# Substitutions in a minibinder against a bacterial terminase small subunit

Target, terminase small subunit: MSESDNSTTRKGGLRPGSMTQAHKEALAAGRNRTRIVRAYLDALEKNPTRRGPKRTLEKVRRELAEVANAMVEADTLQRLELVQKRITLQKEVADMEKATDISALEAEFIGVARDYSESKNPAISHEAWRAMGVPARVLKAAGITESAAPSAD

Starting binder: MSKKKKISEEEFEELLEQFDKDFDKEAEKEYEKAPGETPKEFAKNAANKYDDLLNKAYKEREEYQKSQ

Predicted starting complex, target first:
Amino acid sequence: MSESDNSTTRKGGLRPGSMTQAHKEALAAGRNRTRIVRAYLDALEKNPTRRGPKRTLEKVRRELAEVANAMVEADTLQRLELVQKRITLQKEVADMEKATDISALEAEFIGVARDYSESKNPAISHEAWRAMGVPARVLKAAGITESAAPSAD
Amino acid sequence: MSKKKKISEEEFEELLEQFDKDFDKEAEKEYEKAPGETPKEFAKNAANKYDDLLNKAYKEREEYQKSQ
């Protein structure tokens, strides 16, 4: 008879040392979720979104072009100030581009966040994710809702 | 005194890959002790241990690099 003892979830008589494929896949998925969640939270920590909606990457790049145009006719001291402004704006662009790279991590996070939350005891709450800087729209997309939040008031 | 050494980021990534492999071997030994768990329950318990150990490894590396 074949070794069809794949019913490990029902005490199907698995032999020692032989996890089922389902167990191996569940283990690997758990590790993958941890890596994705960590990568996203680390990215949020390094690039806080507190710069907010006042500036966009497009606006900053437009200002860089204005600086480059102004340099064409600038005298020596004006050029010095424009070089400093360019340096400041280029740093701002680099910071914003790091934040833009977060969108790929965000998409992965959305795919695993609910399962990761439920793998913890107690489960990770909507409030805890918000405290880590995760946007409410991201949590909504991940299917994480404010449990009991209305009832707490 | 056999402590964590200063290691490059590349060396740390290699250690994490080996850590994953070692963790899988230990998970298989743990499974042998309680083979009645469902895939979901087993993975949940193992993943919690993995999360804790991984976070600890990163934190120790951060603190080590700060101290030099």

All structures and binding outcomes here were predicted from computed models of the interface, and none was measured.

## Trial 1: N48Y

With N48Y in place, binding was expected to stay level with the starting design. Asn48, on the binder's second helix, had hydrogen-bonded to target Lys120, whereas the tyrosine packed against that lysine. Binder Ala43 also reached target Leu27. Trading a polar contact for packing appeared to be an even exchange, and Asn48 was kept.

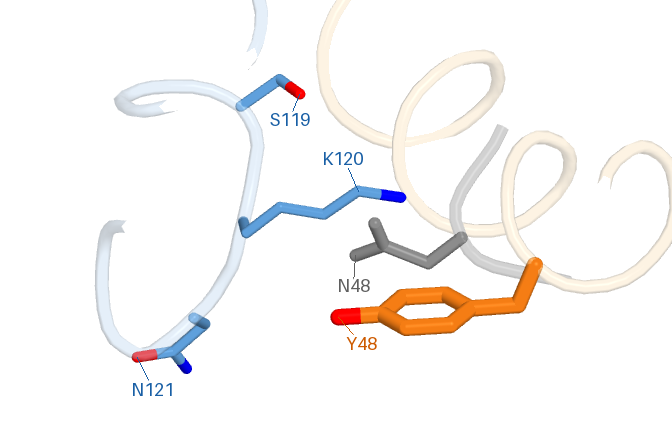
N48Y near target Ser119, Lys120 and Asn121, with the old side chain gray, the new one orange and target residues blue. These views use one predicted model apiece and draw its polar contacts as dashes; the text follows the consensus of the predictions, so the two can differ.

## Trial 2: E32L and Y50Q

Against E32L with Y50Q, the working design was predicted to remain the better binder. Binder Glu32 had rested on target Gly17, and Tyr50 on target Arg31 and Thr34. The variant could not be placed reliably. Glutamine lacks tyrosine's broad packing face, a plausible cost, though either substitution could have been responsible. Both were dropped.

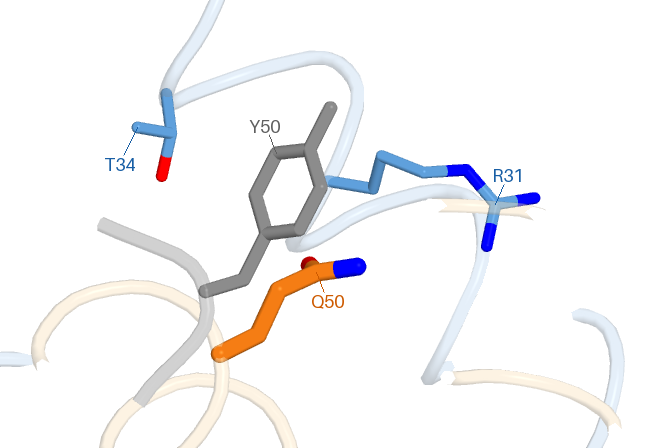
Y50Q beside target Arg31 and Thr34.

## Trial 3: T38G and A47I

With T38G and A47I, the modelled binder held the target about as firmly. Loop position 38 only grazed target His23 with either residue. On the second helix, isoleucine extended Ala47's contact with target Gly30 to Arg31. Binder Phe23 and Ala43 gained packing on target Leu27, but Asp51 lost its hydrogen bond to target Tyr116, perhaps offsetting the gains. The pair was not kept.

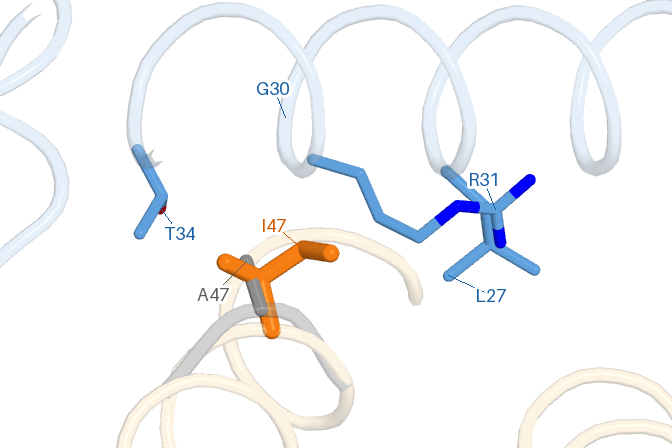
A47I among target Leu27, Gly30, Arg31 and Thr34.

## Trial 4: A43V and A46G

A43V with A46G was predicted to make the binder bind worse. On the second helix, Ala43 had sat against target Ala26, and Ala46 had brushed target Leu27. No dependable binding arrangement emerged. Valine and glycine both favor helices less than alanine does, so the pair may have unsettled this helix. The alanines stayed.

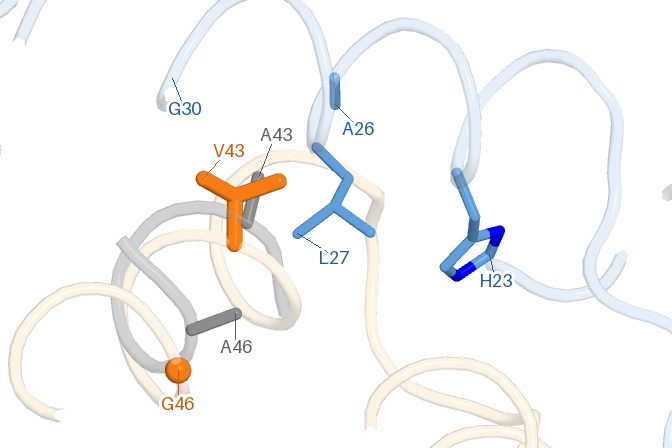
A43V and A46G, laid onto the earlier design's pose, near target His23, Ala26, Leu27 and Gly30.

## Trial 5: P35D and Y58D

In a word, the prediction for P35D with Y58D was worse. Binder Pro35, in the loop, had hardly met target Thr8, while Tyr58 on the second helix had packed against target Arg38. Aspartate could in principle pair with arginine, but the variant's position was uncertain. Losing the ring or the proline's rigidity might explain the result, and neither substitution was kept.

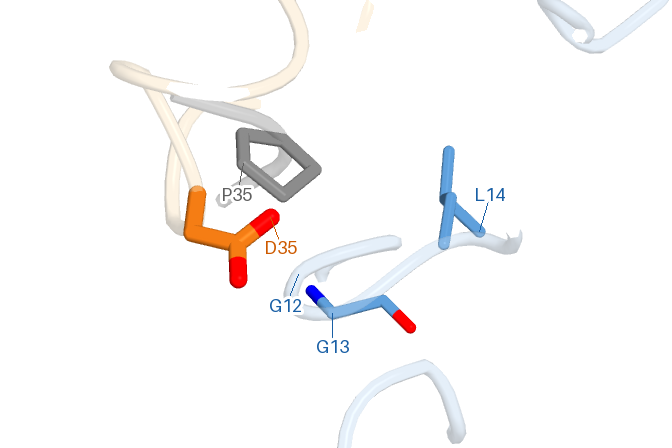
P35D near target Gly12, Gly13 and Leu14.

## Trial 6: P35K and A47Q

The affinity of the P35K and A47Q variant was estimated to be lower than the working design's. The pair replaced the loop proline near target Thr8 and the alanine facing target Gly30, and gave no trustworthy complex. A polar amide may suit that glycine surface poorly, or the loop may need its proline. The pair was set aside.

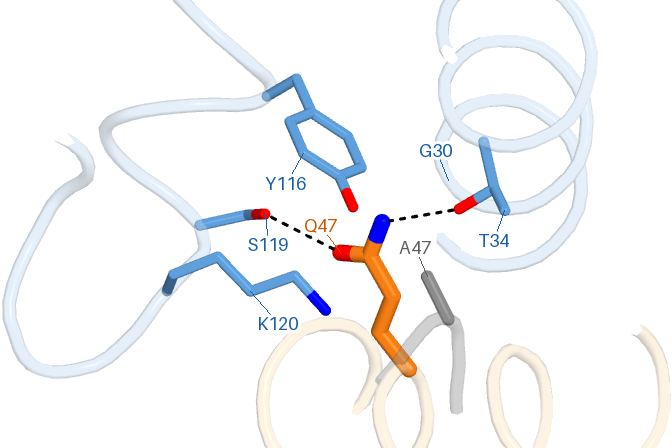
A47Q near target Gly30, Thr34, Tyr116, Ser119 and Lys120.

## Trial 7: Y31K and D51E

Once Y31K and D51E were introduced, binding was expected to decrease. Tyr31, on the first helix, had covered target Ser18, Met19 and His23. Asp51, on the second, had packed against and hydrogen-bonded to target Thr34 and Tyr116, and formed a salt bridge with Lys120. With both sites altered, the model settled on no reliable pose, and the working design stood.

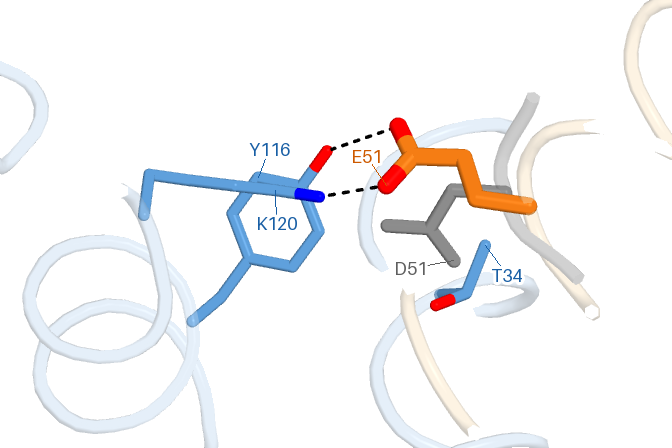
D51E, from the paired variant, beside target Thr34, Tyr116 and Lys120.

## Trial 8: D51E

D51E alone was predicted to outperform the working design. Glutamate kept the packing, the hydrogen bond to target Tyr116 and the salt bridge to Lys120, but gave up the hydrogen bond to Thr34. Binder Tyr31 gained a hydrogen bond to target His23, and Pro35 replaced Glu32 against target Gly17. The longer acid may have let the binder seat more comfortably. D51E was carried forward, and the result pointed to Y31K as the liability in trial 7.

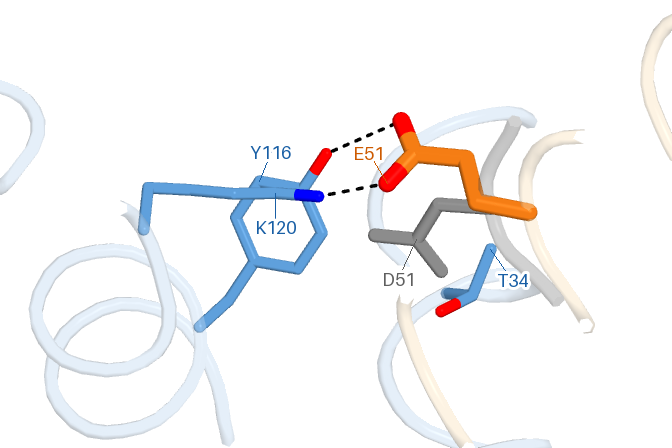
D51E beside target Thr34, Tyr116 and Lys120.

## Trial 9: Y58A

With Y58A, the modelled binder held the target less firmly. Tyrosine had lain against target Arg38, which alanine scarcely reached, and binder Tyr31 lost its hydrogen bond to target His23. Together with the aspartate variant in trial 5, this suggested that Arg38 favors a large packing partner. Tyr58 was retained.

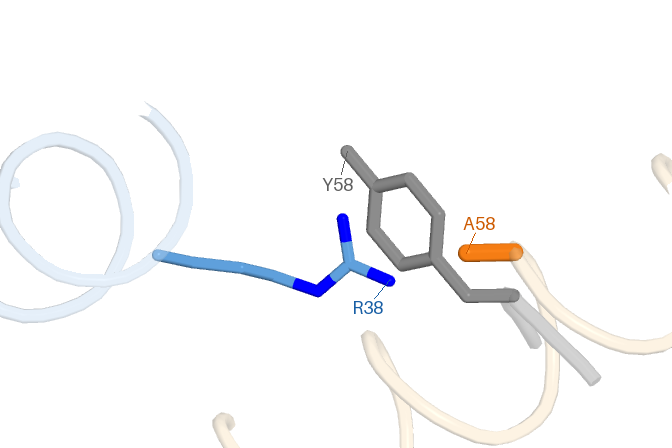
Y58A opposite target Arg38.

## Trial 10: E17Q

E17Q was predicted to make no real difference to binding. Neither glutamate nor glutamine at this first-helix position kept a lasting contact with the target, which may explain why the charge was dispensable. Binder Leu54 gained packing on target Arg35 and Arg38 without evident benefit. Glu17 stayed.

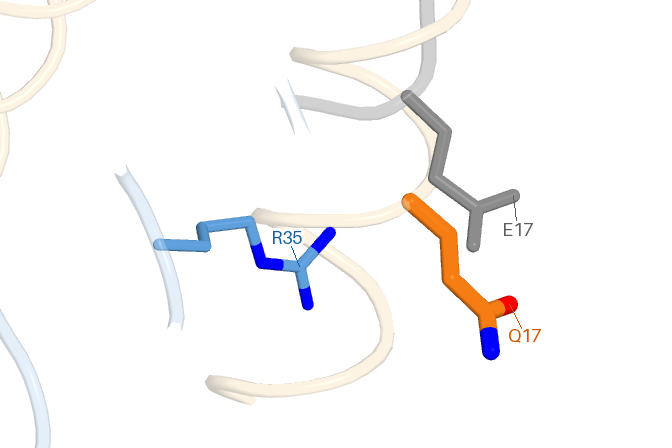
E17Q near target Arg35.

## Trial 11: E28S and N55H

The computed verdict on E28S with N55H was neutral. On the first helix, serine largely gave up Glu28's packing on target Met19. On the second, histidine only skimmed target Arg38, to which Asn55 had hydrogen-bonded. Binder Tyr31 lost its hydrogen bond to target His23, and Glu32 replaced Pro35 against target Gly17. These contacts seemed expendable, but the pair was not adopted.

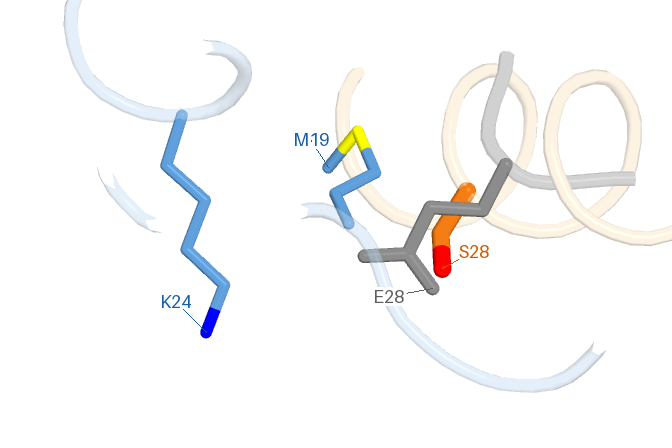
E28S near target Met19 and Lys24.

## Trial 12: F23I

The F23I variant's affinity was estimated to be far lower than the working design's. Phe23, on the binder's first helix, had packed against target Arg31, and with isoleucine no credible placement was found. Since both residues are hydrophobic, the shape of the phenyl ring probably mattered, either at the interface or within the binder's fold. Phe23 was kept.

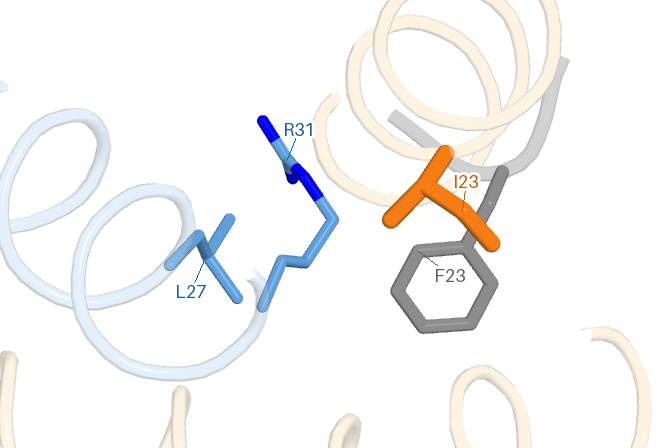
F23I beside target Leu27 and Arg31.

## Trial 13: A43M and A46F

With A43M and A46F, binding was expected to decrease. Methionine extended Ala43's contact with target Ala26 to Leu27 and Gly30, and phenylalanine packed on Leu27, which Ala46 had only brushed. However, binder Ala27 lost Leu27, and Tyr31 lost its hydrogen bond to target His23. The added bulk may have pushed the first helix away. Both substitutions were dropped.

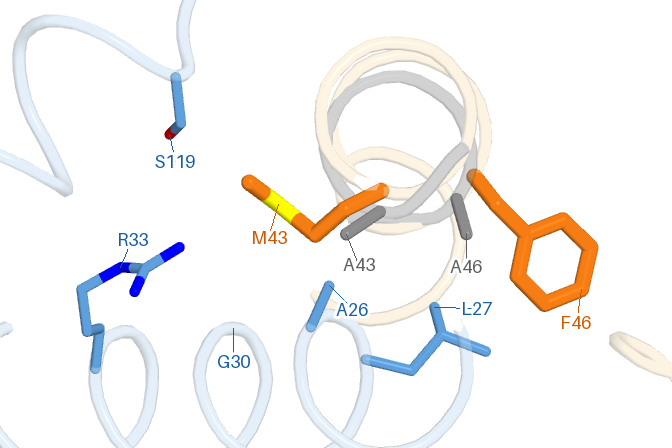
A43M and A46F near target Ala26, Leu27, Gly30, Arg33 and Ser119.

## Trial 14: E37Q and A47I

E37Q with A47I was predicted to outperform the working design. Loop residue 37 kept its backbone hydrogen bond to target His23. Ala47 had by now only grazed target Thr34, whereas isoleucine packed against Leu27, Gly30 and Arg31. Binder Glu51 gained a hydrogen bond to Thr34, while Ala27 and Phe42 lost Leu27 and Tyr31 lost its hydrogen bond to His23.

Isoleucine plausibly filled the space left by the target's glycine. Yet it had brought no gain alongside T38G in trial 3, so E37Q or the presence of Glu51 may also have mattered. Both substitutions were carried forward.

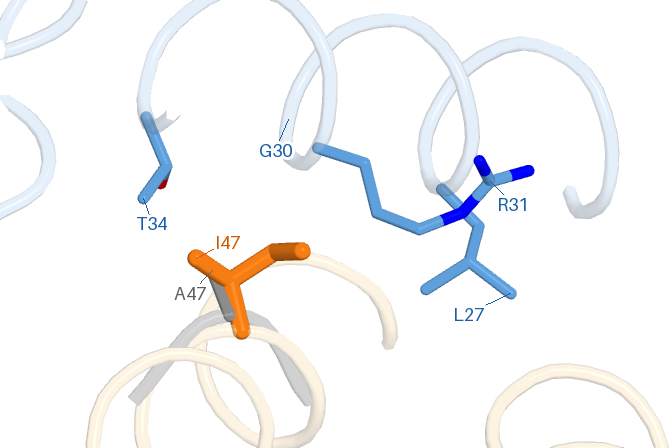
A47I against target Leu27, Gly30, Arg31 and Thr34.

## Trial 15: K5R and K33A

With K5R and K33A, the modelled binder held the target about as firmly. Position 5, in the binder's N-terminal loop, and position 33, on the first helix, made no persistent target contact before or after. That fit the level outcome, and both lysines stayed.

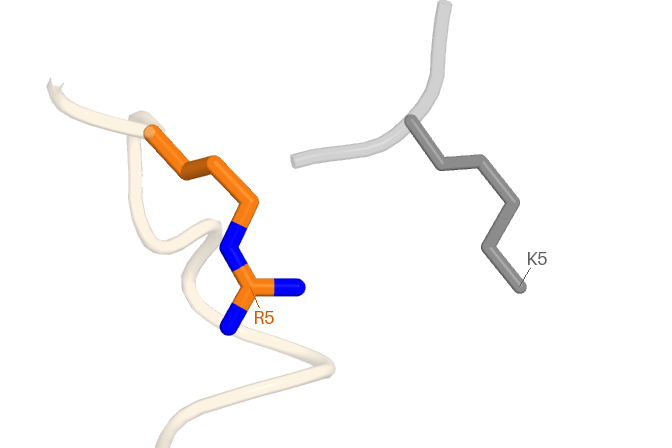
K5R, with the old binder laid onto the new pose and no target residue close enough to be drawn.

## Trial 16: F23Y and Q37H

F23Y with Q37H was predicted to make binding far worse. Tyrosine packed on target Leu27 as Phe23 had, and histidine preserved the backbone hydrogen bond to target His23. Binder Asp20 lost its packing on target Arg31, which hardly explained so large a drop. Given trial 12, position 23 may have been intolerant even of an added hydroxyl, but Q37H could not be excluded. Neither was kept.

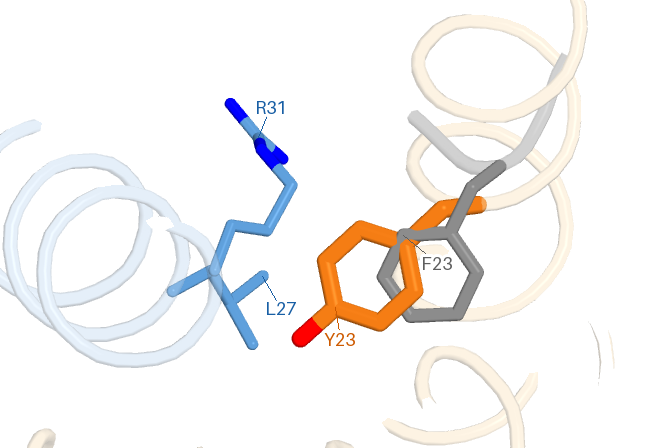
F23Y beside target Leu27 and Arg31.

## Trial 17: D52K and Q65N

For D52K with Q65N, the prediction came out better. Neither second-helix position made steady contact with the target in either form, so the contacts did not explain the gain. An indirect effect on the binder's helix or charge distribution was possible. Both were carried forward.

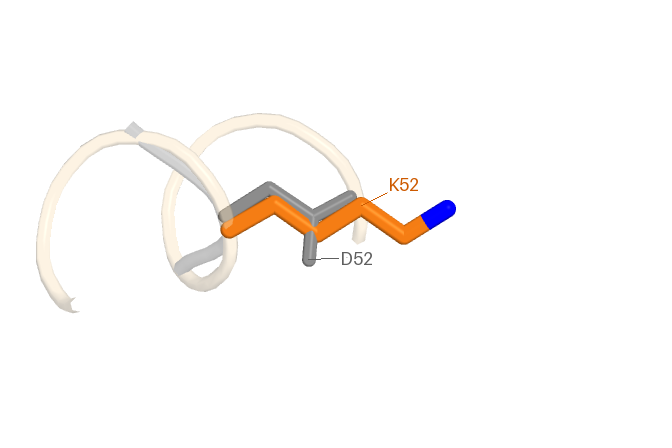
D52K, with no target residue close enough to be drawn.

## Trial 18: E17D and T38G

The affinity of the E17D and T38G variant was estimated to be close to the working design's. Aspartate formed a salt bridge with target Arg35 that Glu17 had lacked, and binder Glu32 formed one with target Arg15. Position 38 still only grazed target His23. Exposed salt bridges often add little because water competes for the charges, which may have applied here. The pair was not kept.

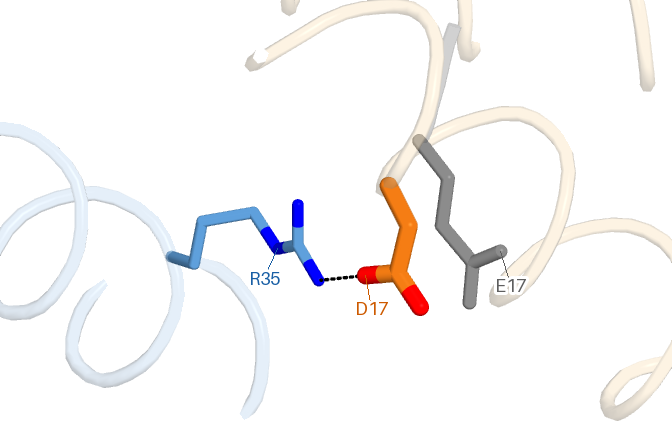
E17D beside target Arg35.

## The final design

The best design came from trial 17 and carried E37Q, A47I, D51E, D52K and Q65N. It was predicted to bind far better than the starting binder, with a confidently modelled interface.

Final binder: MSKKKKISEEEFEELLEQFDKDFDKEAEKEYEKAPGQTPKEFAKNAINKYEKLLNKAYKEREEYNKSQ

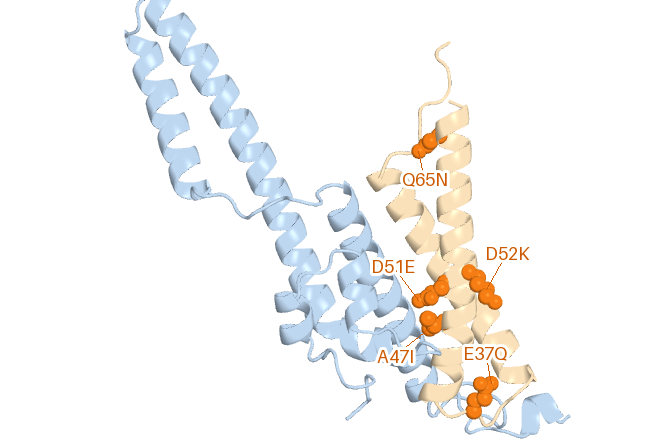
The final complex, with the target pale blue, the binder pale orange and side chains that differ from the start as orange spheres.

## What the target wants from a binder

The predictions favored aromatic and hydrophobic side chains along the target's helical face. Binder Tyr31 and Phe42 covered target Met19 and His23, Phe23 and Tyr50 packed on Arg31, and Tyr58 lay against Arg38. Single substitutions supported the rings at 23 and 58 most directly. Isoleucine suited position 47, over target Gly30, although it was never tested alone, and alanine was preferred at 43 and 46.

Around this packing, the models placed acids against the target's basic residues: binder Glu9 with Lys46, Glu13 and Asp20 with Arg35, and Asp20 and Asp24 with Arg31. At position 51, glutamate was favored over aspartate for meeting target Thr34, Tyr116 and Lys120.

The predictions argued against replacing Phe23, putting lysine at 31, shrinking Tyr58, or enlarging 43 and 46 together. Variants lacking Pro35 or Tyr50 also fared worse, though only in pairs. Extra contacts alone did not ensure stronger predicted binding.